# Mutational analysis of a minibinder designed against NATD1

The target was protein NATD1 from Triatominae.

Target sequence: MAAFLYKPLLRNLKLDVLQLQTKPLFLSSVLKGLIHDEEKHYFILKMPNGVAHVTYKKLNGVLDLNHTYVPEKFRGTGVAAALAKEVFDYCLRNGIHVKISCNYLERYYEAHSSFYQSIVV

Starting binder sequence: SLENRVRALIRELESQGLHEAAELFREALRMIQRMARKGAISEEEAKEMMREVIKMQREALRRNNQ

Structure prediction before any mutation:
Amino acid sequence: MAAFLYKPLLRNLKLDVLQLQTKPLFLSSVLKGLIHDEEKHYFILKMPNGVAHVTYKKLNGVLDLNHTYVPEKFRGTGVAAALAKEVFDYCLRNGIHVKISCNYLERYYEAHSSFYQSIVV
Amino acid sequence: SLENRVRALIRELESQGLHEAAELFREALRMIQRMARKGAISEEEAKEMMREVIKMQREALRRNNQ
């Protein structure tokens, strides 16, 4: 039963918590974690030789995710998808509602909407 | 090599039924390899990242055996 790490009990409540805990652990540890800069309104994913980020505008308690930047040398490597996942997982984990005004994040959401539909407005 | 060790631990995760974890580590390895091939990270940086993946794989296997 430890395969779901703790108590993947009926109704999937413990599984949902374990999935949130383990998903950030995998990508965050490899990429040195996601940083949320609330003053500058962006999420930063650090790599050894650069940073990628998502910017947002905050309106009525909702984060309007409006731009994704990945340095040219990291494009085509999966970093953009990792950044999107970390941002959506962060918002889901913290109960933060988002609007999506970025083409890349919109495509990412469409491919993963079953995980994140509860937080997208 | 570190790549081979990562792959071996992916196979171990699969053998224990940890299919979601195995897929996540597979994606992590692909990302590291792509970054190295494009020159976005050095060979030593790629090795350091793979060592961190191995640590995470071992922890996932350890938790599964508790």

All structures and changes in binding were computed predictions, and none was checked by experiment.

## Variant 1

In Arg34Lys/Ala40Arg, the binder's original Arg34 had rested against target Thr77, while loop residue Ala40 had touched target Lys73 and Phe74 and hydrogen-bonded through its backbone to Asn49. The variant ranked worse than the starting design, which remained the incumbent. No reliable pose emerged. Arginine may have crowded the loop, although neither mutation was tested alone.

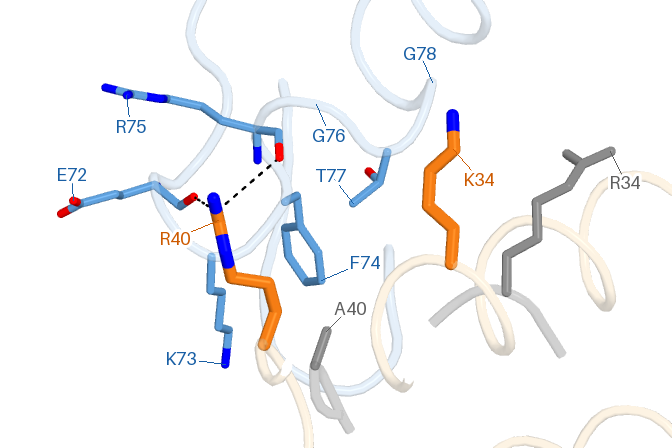
Ala40Arg and Arg34Lys near target Lys73, Phe74 and Thr77, with old side chains gray, new ones orange and target residues blue. Throughout, dashed lines are the polar contacts of just the one model drawn; the description keeps to bonds found in a majority of the models.

## Variant 2

Glu20Ala/Ala40Asp/Ile41Ala/Glu45Asp altered the same loop and both flanking helices. Binder Ile41 and Glu45 had touched target Pro48, with Glu45 also hydrogen-bonding to Asn49; binder Glu20 had no steady partner. This was a poorer predicted binder, and its placement was uncertain. Trimming Ile41 or charging position 40 could have weakened the loop's packing.

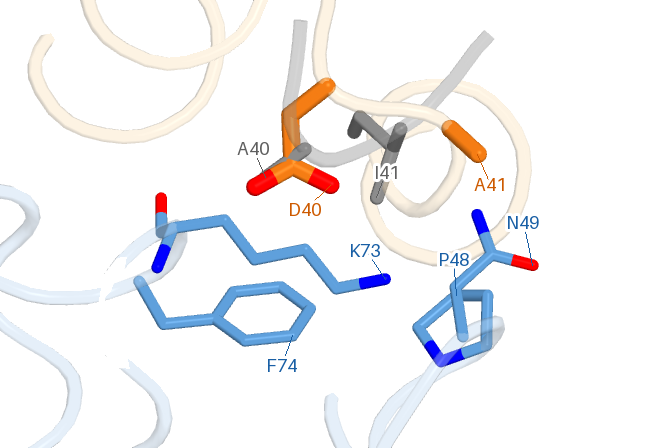
Ala40Asp and Ile41Ala, overlaid on the earlier pose, near target Pro48, Asn49 and Phe74.

## Variant 3

Ala28Asp/Arg63Leu replaced a helix 2 alanine that lacked steady contacts and a helix 3 arginine that grazed target Leu25. The pair ranked better and became the incumbent. Asp28 now lay against target Val30, whereas Leu63 made no lasting contact. The aspartate's added reach was thus the likelier cause, though it was not isolated.

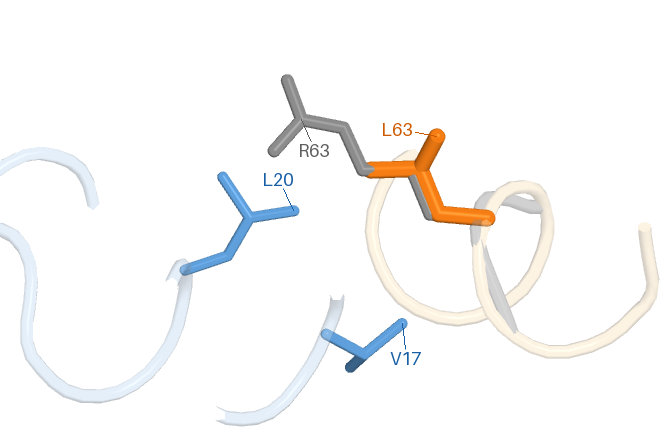
Arg63Leu near target Val17 and Leu20, with the old binder overlaid on the new pose.

## Variant 4

Ala40Asp alone changed the loop alanine that sat against target Lys73 and Phe74. It was predicted to diminish binding greatly, and no dependable complex was obtained. Despite the neighboring lysine, the site appeared to suit a small, uncharged side chain, perhaps because arginine and aspartate both need more room and more water.

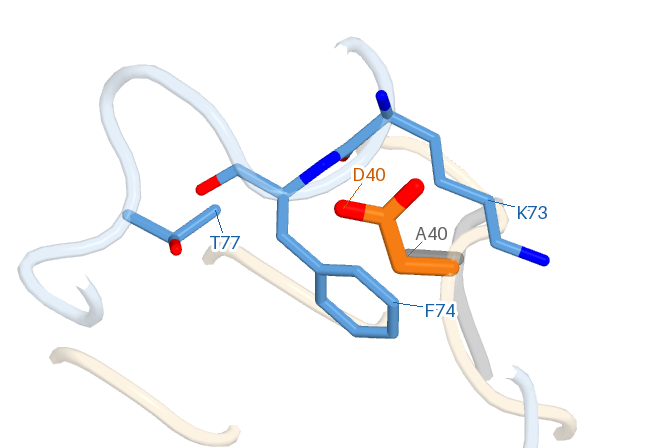
Ala40Asp, overlaid on the earlier pose, beside target Lys73, Phe74 and Thr77.

## Variant 5

Before Met31Phe/Lys38Arg/Glu52Leu/Asn64Glu, binder Met31 had nestled among target Leu31, Gly78, Val79 and Ala82, and Lys38 had touched target Thr77. Glu52 and Asn64 had only brushed target Ser29 and Lys14, respectively. The variant ranked far lower and could not be placed reliably. A rigid ring may have fitted poorly where flexible methionine had lain, but the other mutations could also have contributed.

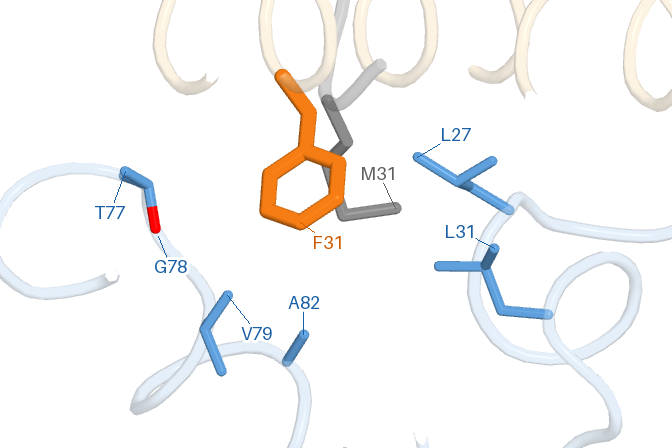
Met31Phe among target Leu31, Gly78, Val79 and Ala82.

## Variant 6

Phe25Met/Glu45Tyr removed a helix 2 ring that contacted target Phe26 and the helix 3 acid beside target Pro48 and Asn49. The result was a much poorer predicted binder. With no trustworthy pose, losing the ring at position 25 could not be separated from adding a bulky, neutral one at 45.

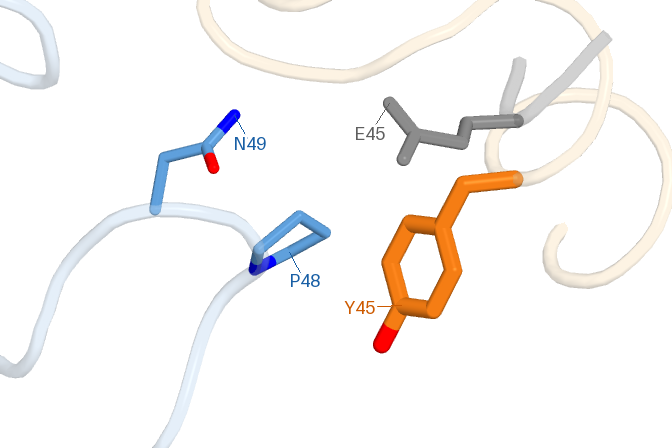
Glu45Tyr beside target Pro48 and Asn49.

## Variant 7

Glu45Arg reversed the charge of the binder residue that touched target Pro48 and hydrogen-bonded to Asn49. It ranked far worse than the incumbent. The new contacts could not be established, but a long cation plausibly suited this surface poorly, given the basic residues at the target site, such as Lys73.

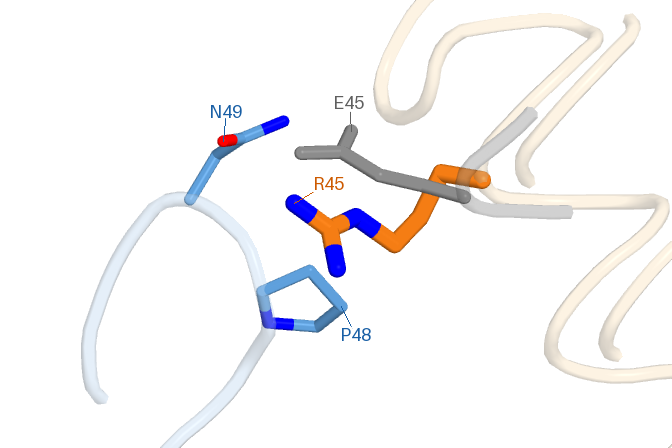
Glu45Arg beside target Pro48 and Asn49.

## Variant 8

Phe25Leu/Met31Phe changed two helix 2 residues, which had met target Phe26 and the patch around target Val79, respectively. Predicted binding diminished sharply, leaving no credible pose. Both variants containing Phe31 had now fared badly, which suggested a shape mismatch without isolating it.

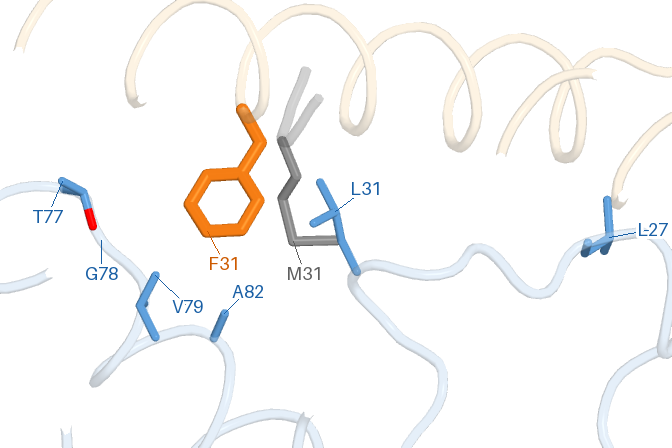
Met31Phe near target Leu27, Leu31, Val79 and Ala82.

## Variant 9

Phe25Tyr added a hydroxyl to the binder ring that had rested on target Phe26. The variant ranked higher and was carried forward. Tyr25 only grazed target Ser28, but binder Asp28 gained packing and a hydrogen bond with target Ser29, which binder Met56 ceased to touch. The more polar ring may have favored an arrangement of this serine-rich target loop that better engaged the aspartate.

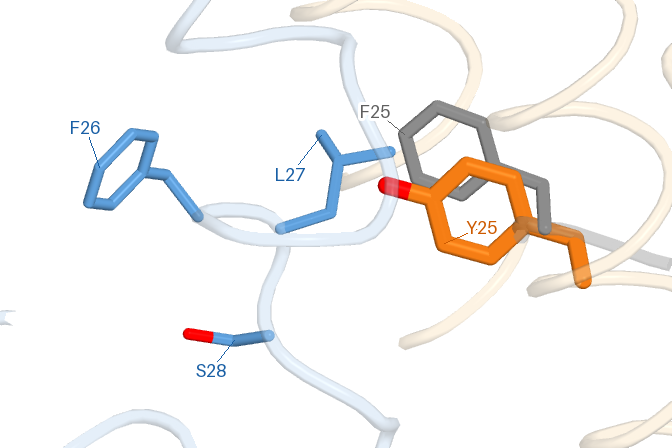
Phe25Tyr beside target Phe26, Leu27 and Ser28.

## Variant 10

In Leu24Ile/Lys38Met/Glu45Val/Asn64Arg, the incumbent's Leu24 had lain along target Leu27, Ser28 and Ser29, and its Lys38 had hydrogen-bonded to the backbone of target Arg75. Glu45 had still engaged target Pro48 and Asn49, while Asn64 had no steady partner. The combination ranked much lower, with no reliable placement. Replacing two charged interface residues with nonpolar ones was a plausible cause, as was introducing β-branched residues into helices.

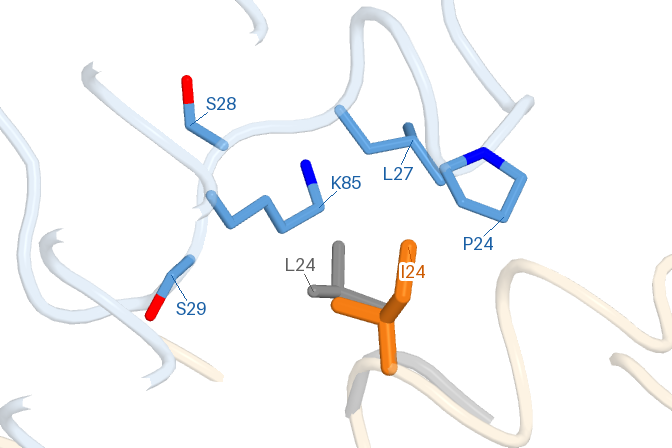
Leu24Ile, overlaid on the earlier pose, near target Leu27, Ser28, Ser29 and Lys85.

## Variant 11

Arg37Glu/Leu63Tyr affected the binder's periphery, where Arg37 had no persistent contact and Leu63 had skimmed target Leu18. The pair was predicted to diminish binding. Neither new residue engaged the target steadily, so the contacts did not explain the result.

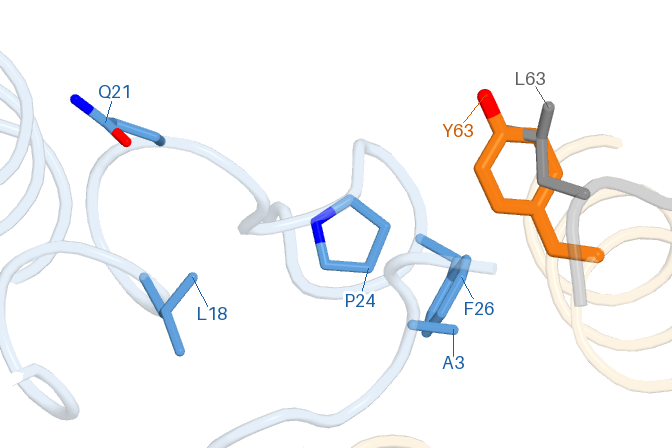
Leu63Tyr with target Leu18, Gln21, Pro24 and Phe26.

## Variant 12

Asp28Met/Met31Gln/Ile32Gly/Lys38Gln remodelled helix 2. Asp28 had hydrogen-bonded to target Ser29 and the Val30 backbone, and Met31 had contacted target Leu31, Gly78 and Val79. Ile32 had brushed target Val30, and Lys38 had bonded to the target Arg75 backbone. This was a far poorer predicted binder, and its pose was unresolved. Lost hydrogen bonds, an amide in a nonpolar patch and a helix-weakening glycine could each have mattered.

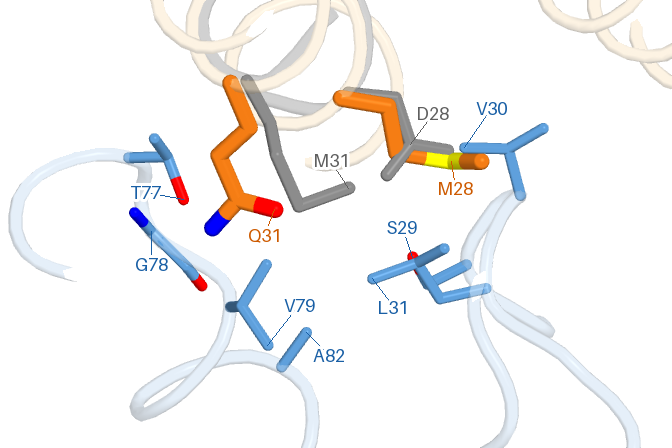
Met31Gln and Asp28Met, overlaid on the earlier pose, near target Ser29, Val30, Leu31 and Val79.

## Variant 13

Lys38Tyr replaced only the helix 2 lysine that hydrogen-bonded to the backbone of target Arg75. It ranked far worse and yielded no dependable complex. A flexible side chain ending in an amine probably reached that backbone in a way that a stiff ring could not.

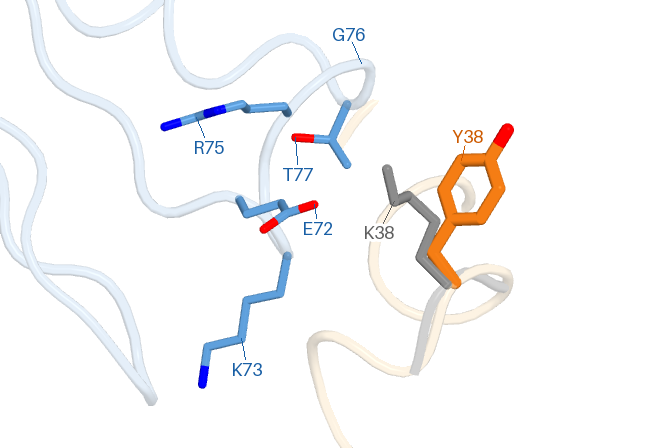
Lys38Tyr, overlaid on the earlier pose, near target Arg75, Gly76 and Thr77.

## Variant 14

Of the binder residues changed in Arg5Glu/Glu45Asp/Gln57Met/Leu63Tyr, only Glu45 had held steady contacts, with target Pro48 and Asn49; Leu63 had grazed target Leu18. The set was predicted to boost binding, and all four mutations were retained. Asp45 still touched Pro48 but lacked the hydrogen bond, and binder Ile41 gained contact with target Phe74. The other new residues had no steady partners. A shorter acid may have let the binder loop settle closer, although no mutation could be credited individually, and Asp45 and Tyr63 had each appeared in a lower-ranking variant.

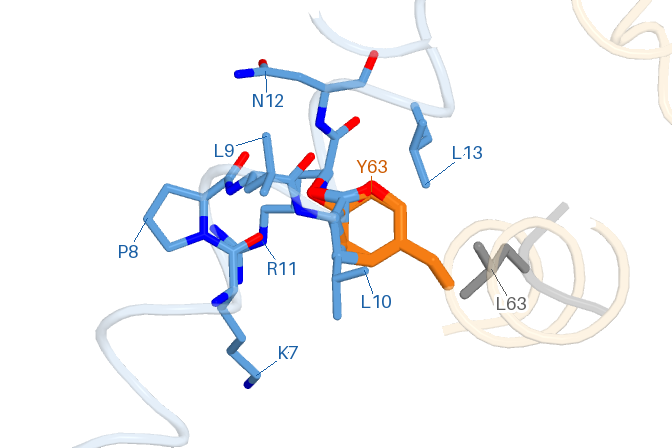
Leu63Tyr with the target segment from Lys7 to Leu13.

## Variant 15

Arg30Lys/Ala60Val changed residues in helices 2 and 3 that had no steady target contact. The variant ranked better and replaced the incumbent. Lys30 remained unengaged, and Val60 lightly touched target Leu27. Binder Ala21 also gained contact with that leucine, and Tyr25 hydrogen-bonded to the backbone of target Ser28. The larger valine may have helped seat the target loop, though it was not tested alone.

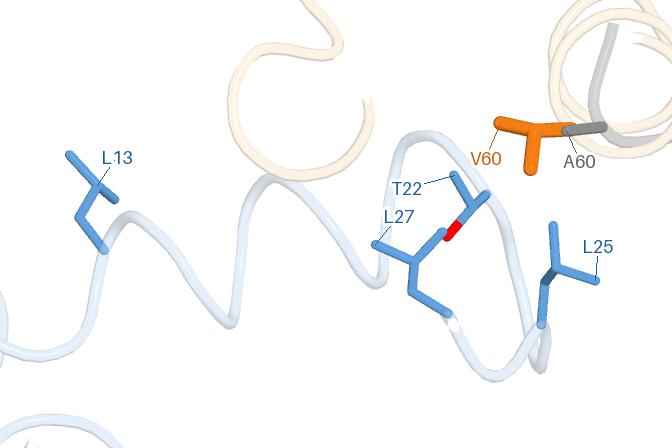
Ala60Val near target Thr22, Leu25 and Leu27.

## Variant 16

In Glu20Arg/Met56Phe, binder Glu20 had touched target Phe115, and Met56 had lain against target Ser28, Val30 and Lys32. The variant ranked lower. Arg20 kept the Phe115 contact, while Phe56 exchanged target Val30 for Ser29. The pose shifted, separating binder Leu24, Ile41 and Glu52 from target Ser28, Phe74 and Val30, respectively. The rigid ring may have displaced the target loop, although the charge reversal could not be excluded.

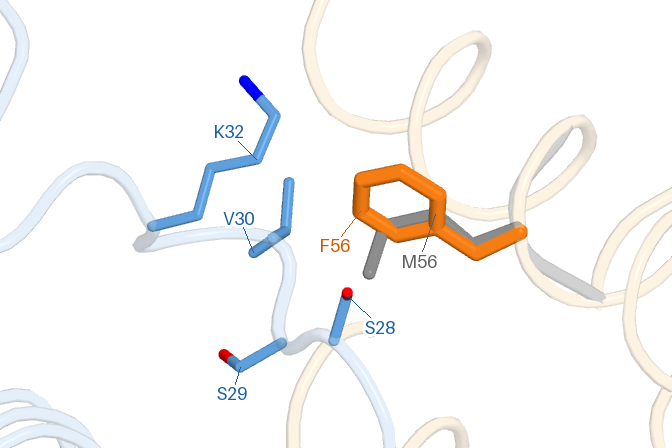
Met56Phe near target Ser28, Ser29, Val30 and Lys32, with the old binder overlaid on the new pose.

## Final design and target preferences

Variant 15 was the best design. It ranked far better than the start, had a confidently predicted interface, and carried Arg5Glu/Phe25Tyr/Ala28Asp/Arg30Lys/Glu45Asp/Gln57Met/Ala60Val/Arg63Tyr.

Final binder sequence: SLENEVRALIRELESQGLHEAAELYREDLKMIQRMARKGAISEEDAKEMMREVIKMMREVLRYNNQ

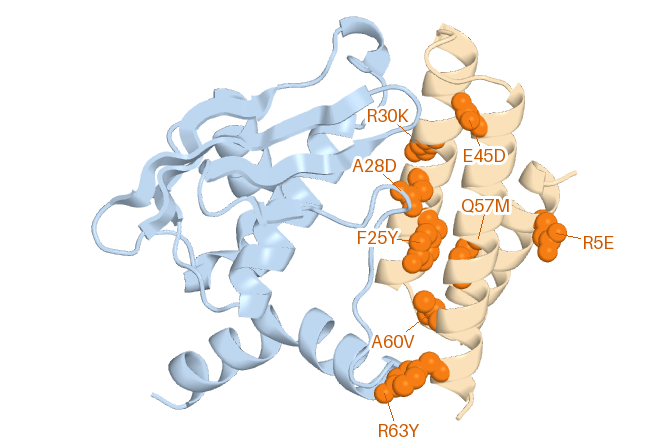
The final complex, with the target pale blue, the binder pale orange and side chains that differ from the start as orange spheres.

The predictions favored a binder that met the target loop from Leu27 to Lys32 with hydrogen bonds surrounded by nonpolar packing. Binder Tyr25 and Asp28 supplied the hydrogen bonds; Ala21, Leu24, Met49, Val53 and Met56 supplied the packing; and Glu52 formed a salt bridge with target Lys32.

Along target Lys73 to Val79, the preferred binder had a flexible, nonpolar Met31, a Lys38 able to reach the backbone and a small Ala40, supported by Arg34, Met35 and Ile41. Beside target Pro48, position 45 favored an acid, although its hydrogen bond to target Asn49 appeared dispensable.

Single mutations argued most clearly against aspartate at binder position 40, arginine at 45 and tyrosine at 38. Phenylalanine in place of Met31 or Met56 was also disfavored, but that evidence came only from combined mutations.